# Substitutions in a nanobody against a Brucella AlpA family phage regulatory protein

The target is an AlpA family phage regulatory protein from Brucella: MPLLRYIGRQLIDCRNGEVMSKSVNSIKSLISIREVCSITSFSRSTLWKKVKEGAFPKPISLSDDGIRKAFVSDEVQAWIDDRISLRDQKDAA

The starting nanobody, numbered sequentially like the target, is: QVQLQESGGGLVQAGGSLRLSCAASGSISSLYQMTWYRQAPGKQREWVATMPSYGPPEYASSVEGRFTLSRDNAKNTVYLQMNSLKPEDTAVYYCNLYYNRENYWGQGTQVTVSS

This is the structural model for those sequences.
């Protein structure tokens, strides 16, 4: 059974059993604090400072007591894209 | 389909104030960056200020301290408060929305500052 997939919103034919689904965009990916620090090169203290200041996406609580937290990958990606765009605007002076 | 509407331009005396708005319509999240540019007659378009999706706004040195950005995520709107206006600020002001790695442009709004 041929299967199709999207990259972003584009349909992709997947021959290895991966299922194309229009609902793929409805499933959010979460990334751990450790992963965010690795991706951004922030220390944990720097990450939490930026979150507190509103300079970085807020995490989601994974537990009722709020101790376990994760970040939404789309939000982290948008933050990265914005930083690149802003650098490019300022360098183009 | 995302569309932008600038508003708030007009004629004002030097030292006066105007507030520009850039409103995005369509089904979008708040994960966007909105940038104001301006273009005076016979000059190249110049960067004015940027409201990123997260973090504080950034300003060109020529306007820092006089212009202030704010955003209203419920309305997907970014405001540019322009104070202490000078004749040199006379231009067509354009907003750009950067969303999902795509750029969307408004049609521009005229700001004229008389001495």
């Amino acid at each position: 059974m041929p299967l199709l997939r999207y990259i972003g919103r584009q349909l992709i034919d997947c021959r290895n059993g991966e299922v194309m689904s229009k609902s793929v965009n409805s499933i959010k990916s979460l990334i751990s604090i450790r992963e965010v620090c690795s991706i951004t090169s922030f220390s944990r203290s720097t990450l939490w400072k930026k979150v507190k200041e509103g300079a970085f996406p807020k995490p989601i609580s994974l537990s009722d007591d709020g101790i376990r937290k994760a970040f939404v990958s789309d939000e982290v990606q948008a933050w990265i894209d914005d930083r690149i765009s802003l650098r490019d605007q300022k360098d183009a002076a | 389909q995302v569309q932008l509407q600038e508003s708030g331009g007009g004629l004002v005396q030097a030292g006066g104030s105007l507030r520009l708005s850039c409103a995005a319509s369509g089904s979008i999240s708040s994960l966007y960056q909105m940038t104001w540019y301006r273009q005076a007659p016979g000059k190249q378009r110049e960067w004015v200020a940027t409201m990123p999706s997260y973090g504080p706004p950034e300003y060109a040195s020529s306007v820092e301290g006089r212009f202030t950005l704010s955003r209203d995520n419920a309305k997907n709107t970014v405001y540019l408060q322009m104070n202490s206006l000078k004749p040199e600020d006379t231009a067509v002001y354009y907003c750009n929305l950067y969303y999902n790695r795509e750029n969307y442009w408004g049609q521009g709004t005229q700001v004229t500052v008389s001495s």

All structures and binding effects here are computed estimates that would need confirming by experiment.

1. We begin with L31->H in the binder's CDR1. The complex is likely no tighter or looser than with the starting design, which remains our reference, the best design so far. Leucine rests against the target's helical residues E75 and A78, while histidine only grazes E75, so that packing seems to contribute little.

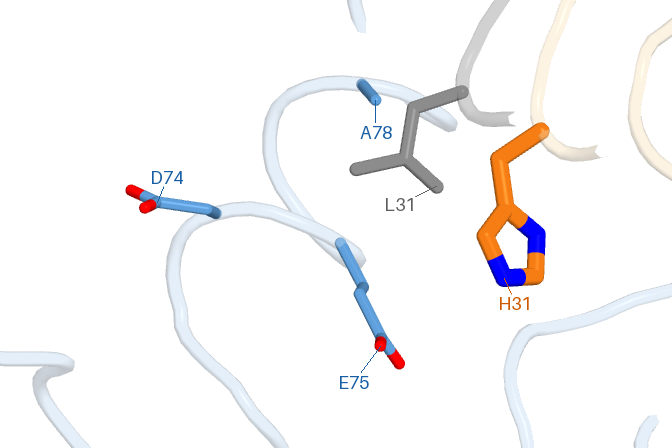
L31->H beside target D74, E75 and A78, with the old side chain gray, the new one orange and target residues blue. Here and below, any dashes link polar atoms that lie close in one sampled model; the description keeps to bonds found in a majority of the models.

2. Next to the reference, the Q33->R variant is predicted to bind far better. In CDR1, glutamine lies against target D82 and hydrogen-bonds to S85. Arginine packs against both, forms a salt bridge with D82 and hydrogen-bonds to the backbone of D81. A positive charge plausibly suits this acidic stretch of helix. Binder Y37 and Y98 also gain hydrogen bonds to target Q89 and D81, respectively, though binder T35 loses its bond to Q89. This variant becomes the reference.

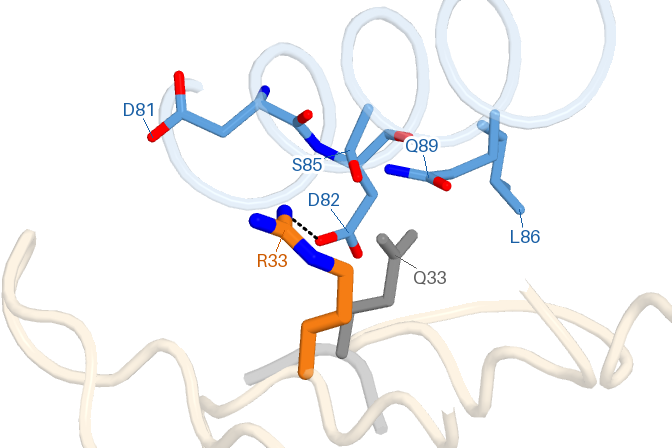
Q33->R with target D81, D82, S85, L86 and Q89.

3. The P52->S mutant should bind far less avidly than the reference. This CDR2 proline sits against target D82, and with serine the binder cannot be placed reliably. Perhaps the loop needs a nonpolar side chain here.

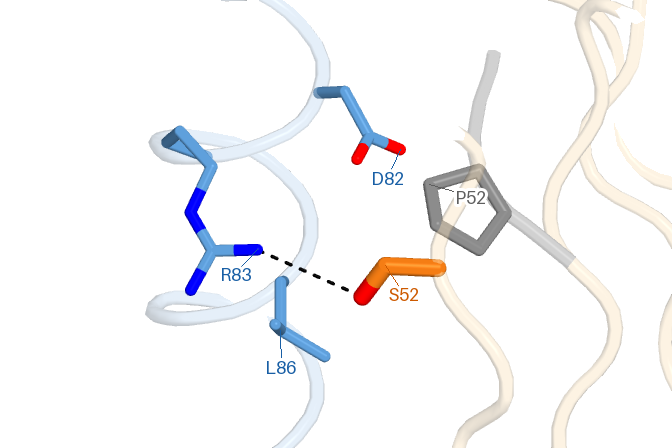
P52->S with target D82, R83 and L86.

4. Our calculations indicate that L31->I with S53->K strongly disfavors complex formation. In the reference, binder L31 touches target D74, E75 and A78, and binder S53 hydrogen-bonds to target D82 through both backbone and side chain. Lysine may be too long for that arrangement, but the variant has no dependable pose to show it.

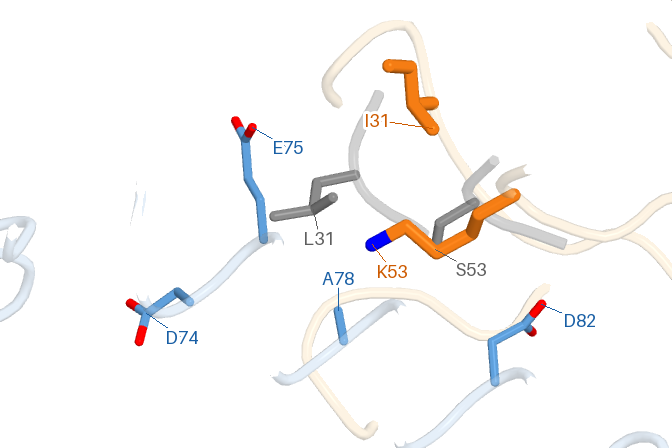
L31->I and S53->K with target D74, E75, A78 and D82.

5. The variant with R33->Y and S53->V is predicted to show much weaker binding than the reference. Its placement is uncertain, but it lacks both the charge and the serine hydroxyl that engage target D82, and either loss could matter.

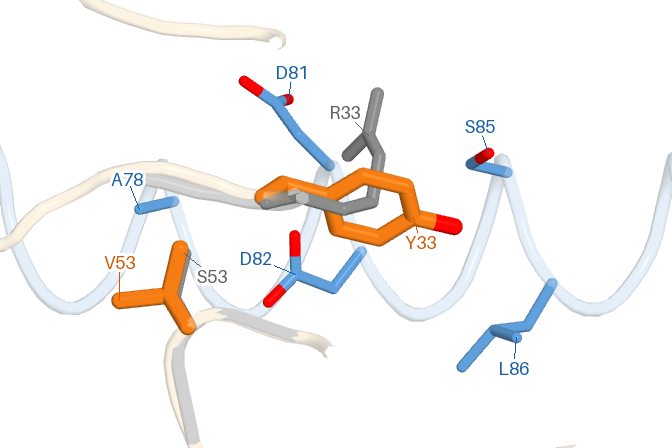
R33->Y and S53->V laid onto the reference pose, with target A78, D81, D82, S85 and L86.

6. The computed verdict on R33->P with R101->K is greatly reduced binding. No trustworthy pose emerges. Binder R101, in CDR3, only brushes target R9, so losing the salt bridge from binder R33 is the likelier cause, though the trial doesn't separate them.

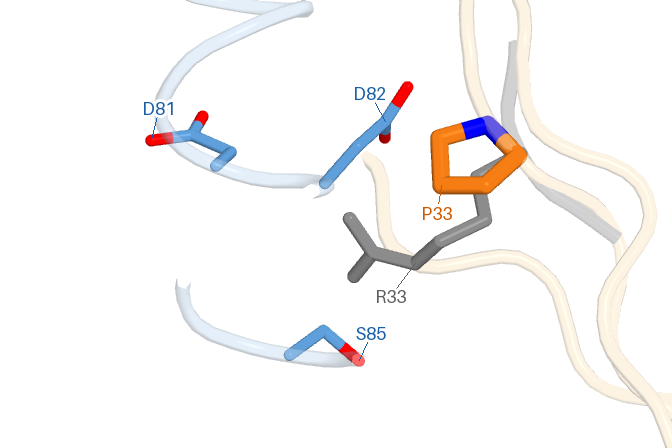
R33->P laid onto the reference pose, with target D81, D82 and S85.

7. With L31->I and R33->P, the complex is likely much looser than with the reference. Isoleucine scarcely reaches target A78. Proline fits against target D81, D82 and S85, but has neither charge nor a hydrogen-bond donor, and the hydrogen bonds from binder Y37 and Y98 disappear too. Simply covering the acidic patch may not be enough.

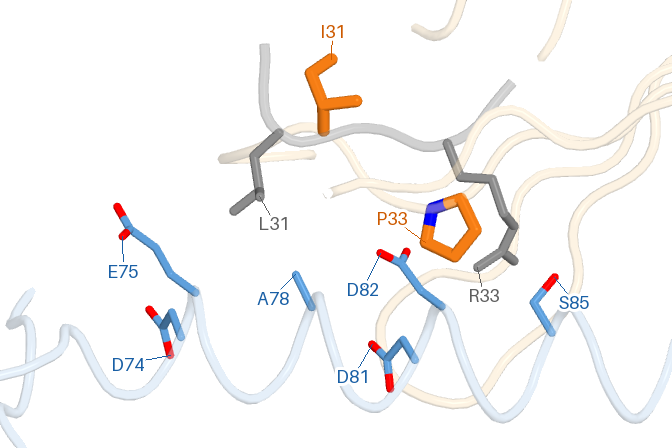
L31->I and R33->P with target E75, A78, D81, D82 and S85.

8. Compared with the reference, the T50->R variant is expected to bind far worse. This CDR2 threonine nestles against target L86. A long, charged side chain may fit poorly beside that leucine, although the new contacts cannot be established.

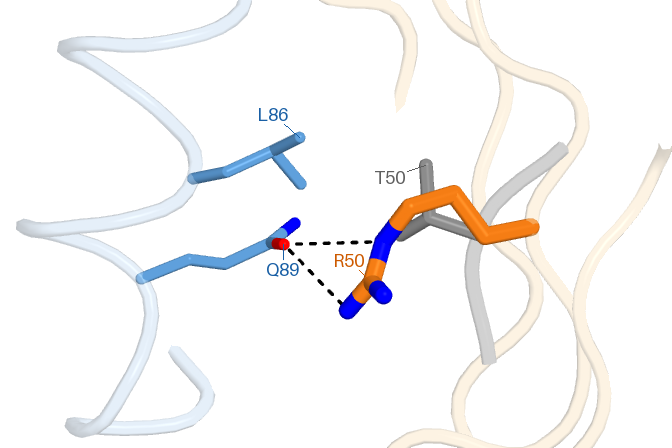
T50->R with target L86 and Q89.

9. The R33->Y mutant should bind much less avidly than the reference. Tyrosine still lies against target D82 and S85, but the salt bridge and the bond to the D81 backbone are gone. Binder E58 also loses its bridge to target R83. Because this substitution comes alone, it suggests that aromatic packing cannot replace polar bonding at position 33.

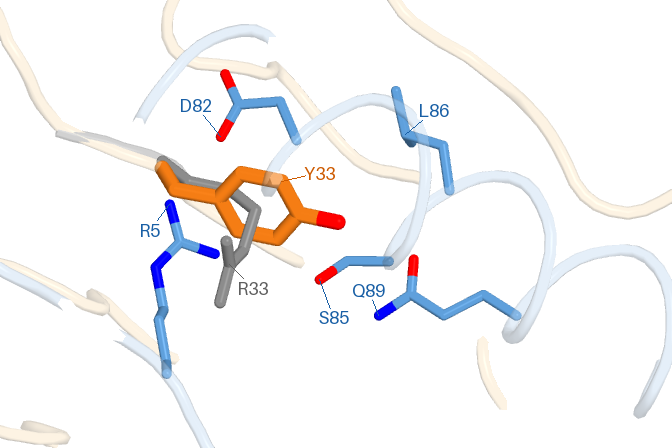
R33->Y with target D82, S85, L86 and Q89, the old binder laid onto the new pose.

10. By our calculations, E58->F strongly disfavors complex formation. This CDR2 glutamate forms salt bridges with target R83 and K90, on either side of L86. Phenylalanine packs against R83 and L86 but pairs with neither charge, so this basic part of the helix appears to prefer an acidic partner.

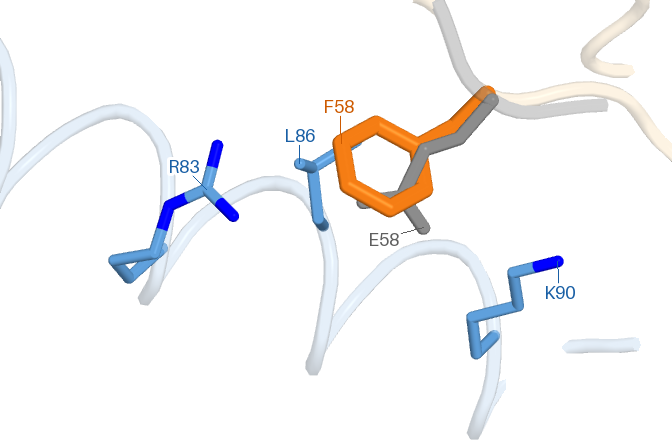
E58->F with target R83, L86 and K90.

11. The variant with R101->K and E102->V is expected to bind on par with the reference, and neither substitution is kept. Binder position 101 trades a glancing contact with target R9 for one with Q77, while position 102 makes no lasting contact either way. There seems to be little here to lose.

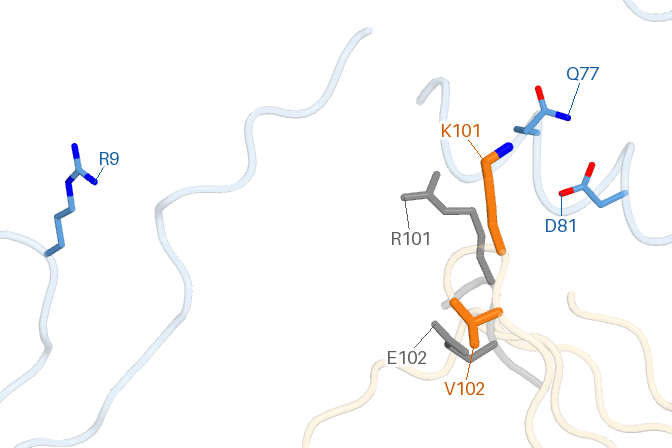
R101->K and E102->V with target R9, Q77 and D81.

12. For L31->A with P52->R, the predicted verdict is sharply reduced binding. Alanine shortens a side chain that reaches target D74, E75 and A78, and arginine replaces the compact ring beside target D82. Crowding could outweigh any charge attraction, but without a reliable pose that is a guess.

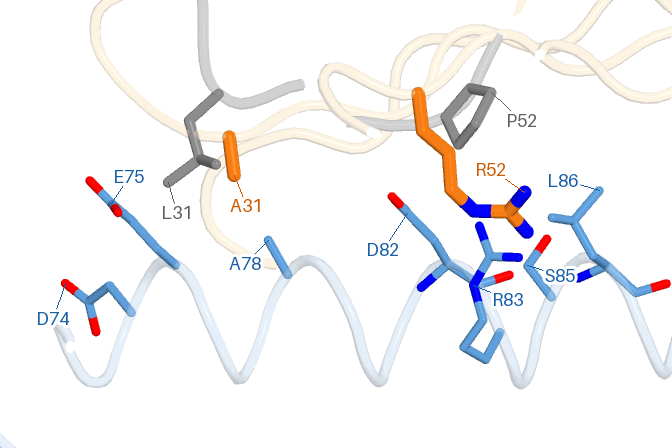
L31->A and P52->R laid onto the reference pose, with target E75, A78, D82 and R83.

13. The complex with the binder bearing S53->Y and R101->S is likely far looser than with the reference. Its geometry is unresolved. Since binder R101 hardly meets the target, we might suspect the bulky tyrosine, which replaces a small residue bonded to target D82.

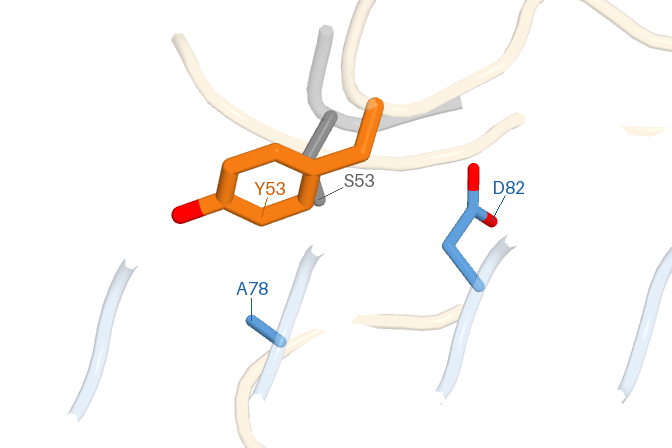
S53->Y with target A78 and D82.

14. Next to the reference, the R33->H variant is predicted to bind about equally well, so arginine stays. Histidine gives up the salt bridge but hydrogen-bonds to target D82 and S85. Glutamine, proline and tyrosine merely pack against D82, so the important feature may be a direct polar bond to it, with or without a salt bridge.

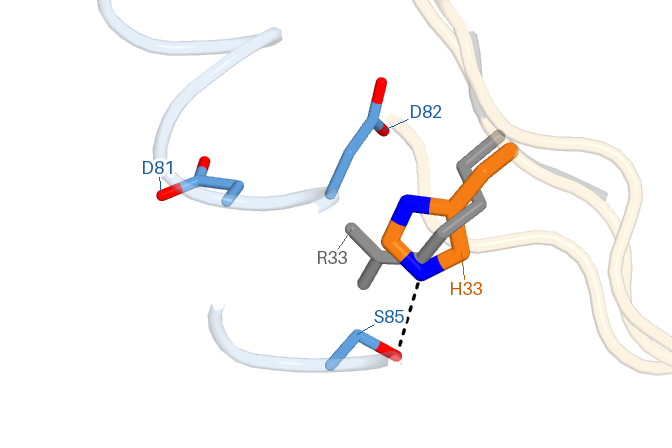
R33->H with target D81, D82 and S85.

15. The mutant with P52->T and S53->Y should bind far less avidly than the reference. Both original residues contact target D82, and the variant finds no convincing pose. Added polarity at 52 or added bulk at 53 could each disturb the loop's fit.

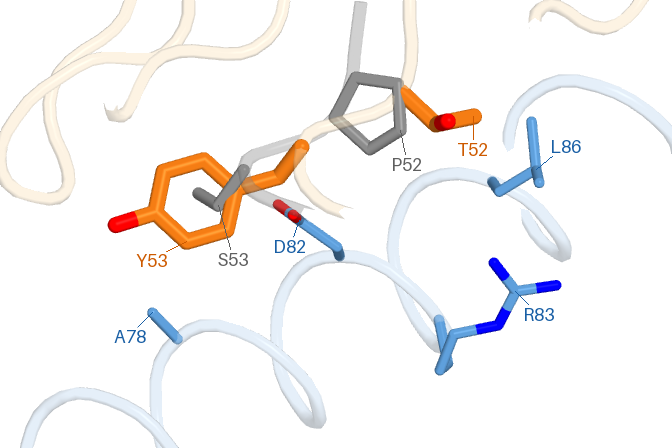
P52->T and S53->Y with target A78, D82, R83 and L86.

16. Our calculations indicate that S53->T with R101->W favors complex formation. Threonine retains a small side chain with a hydroxyl and keeps serine's hydrogen bonds to target D82. Tryptophan lays its broad ring against target D74 and Q77, whereas arginine only skimmed target R9. Binder Y54 also gains a backbone hydrogen bond to D82. The added packing is a plausible explanation, but neither substitution is tested alone. Both enter the new reference.

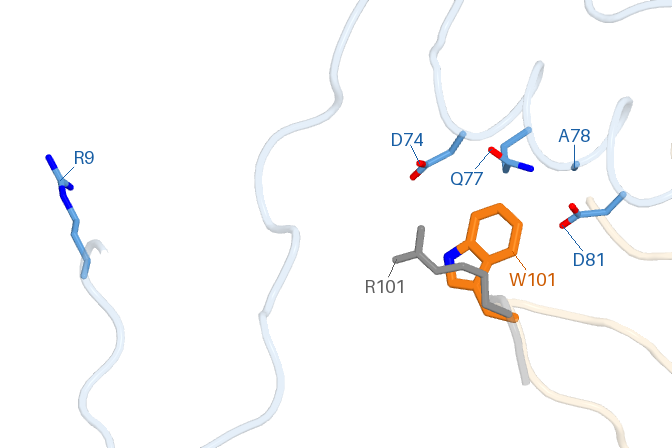
R101->W with target R9, D74, Q77, A78 and D81.

17. The variant with T35->S and P52->L is predicted to bind on par with the reference, and is not carried forward. Serine turns a faint CDR1 contact with target Q89 into a hydrogen bond, and leucine preserves the packing against target D82. Elsewhere, binder R33 gains a hydrogen bond to target S85 while binder E58 loses its bridge to target R83, so gains and losses may cancel.

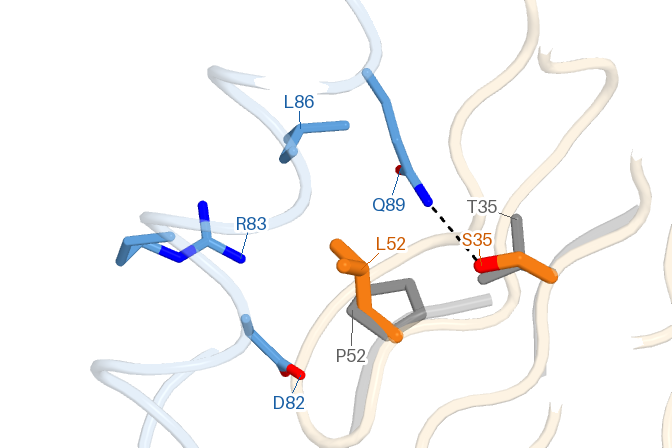
T35->S and P52->L with target D82, R83, L86 and Q89.

18. The modelled verdict on T53->K with W101->K is greatly reduced binding. Lysine at 53 loses the hydrogen bonds to target D82, and lysine at 101 loses the packing against target D74 and Q77. Either could be responsible, but positive charge near acidic residues is apparently not sufficient.

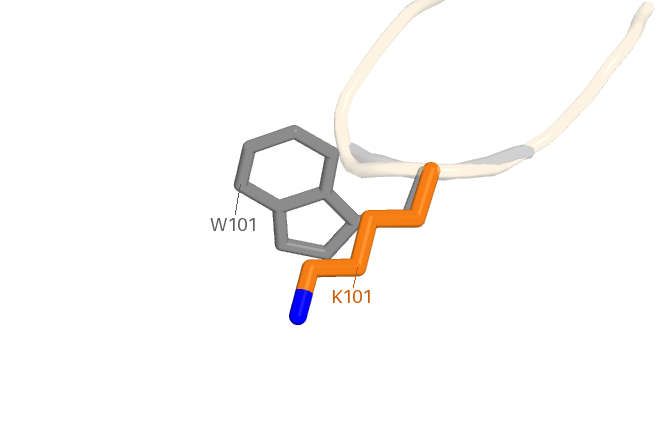
W101->K with the old binder laid onto the new pose and no target residue close enough to draw.

19. With T50->I and P52->R, the complex is likely much looser than with the reference. There, binder T50 touches target L86 and hydrogen-bonds to Q89. Isoleucine lacks its hydroxyl, and arginine may crowd proline's place beside target D82. The variant's pose is too uncertain to tell which matters.

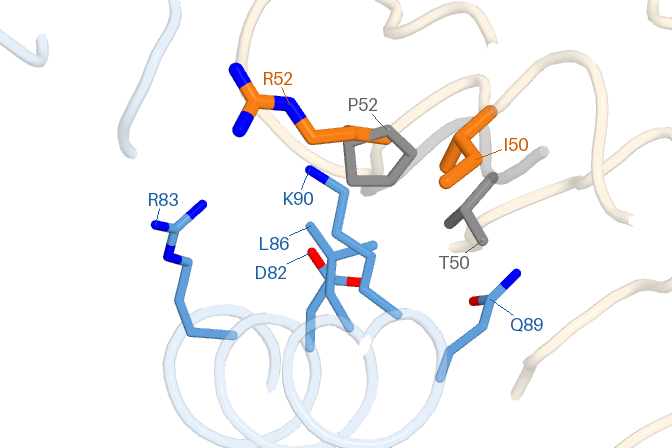
T50->I and P52->R with target D82, R83, L86, Q89 and K90.

The best design overall carries Q33->R, S53->T and R101->W, has a confidently modelled interface, and is predicted to bind far better than the start: QVQLQESGGGLVQAGGSLRLSCAASGSISSLYRMTWYRQAPGKQREWVATMPTYGPPEYASSVEGRFTLSRDNAKNTVYLQMNSLKPEDTAVYYCNLYYNWENYWGQGTQVTVSS

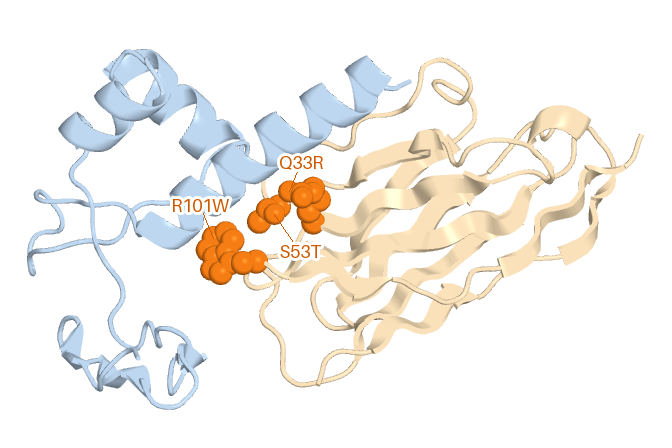
The final complex, with the target pale blue, the binder pale orange and side chains that differ from the start as orange spheres.

So what does this target want? The predictions favor a binder built around target D82. That means arginine or histidine at binder position 33 to bond to it, a small hydroxyl side chain at 53, and proline, or perhaps leucine, at 52. Further along the target helix, they favor binder T50 against L86 and Q89, and an acidic binder E58 between R83 and K90.

Tryptophan at binder position 101, against target D74 and Q77, is favored together with threonine at 53, while position 31 tolerates histidine. Binder Y54 packs against target F56, P57, E75 and W79, and binder Y37, W47, G55 and Y98 add hydrogen bonds, though no trial tests these positions.

The predictions argue against side chains that only pack at 33, serine at 52, arginine at 50 and replacing the charge at 58 with an aromatic ring. On the less direct evidence of paired substitutions, they also disfavor arginine or threonine at 52, and lysine, tyrosine or valine at 53.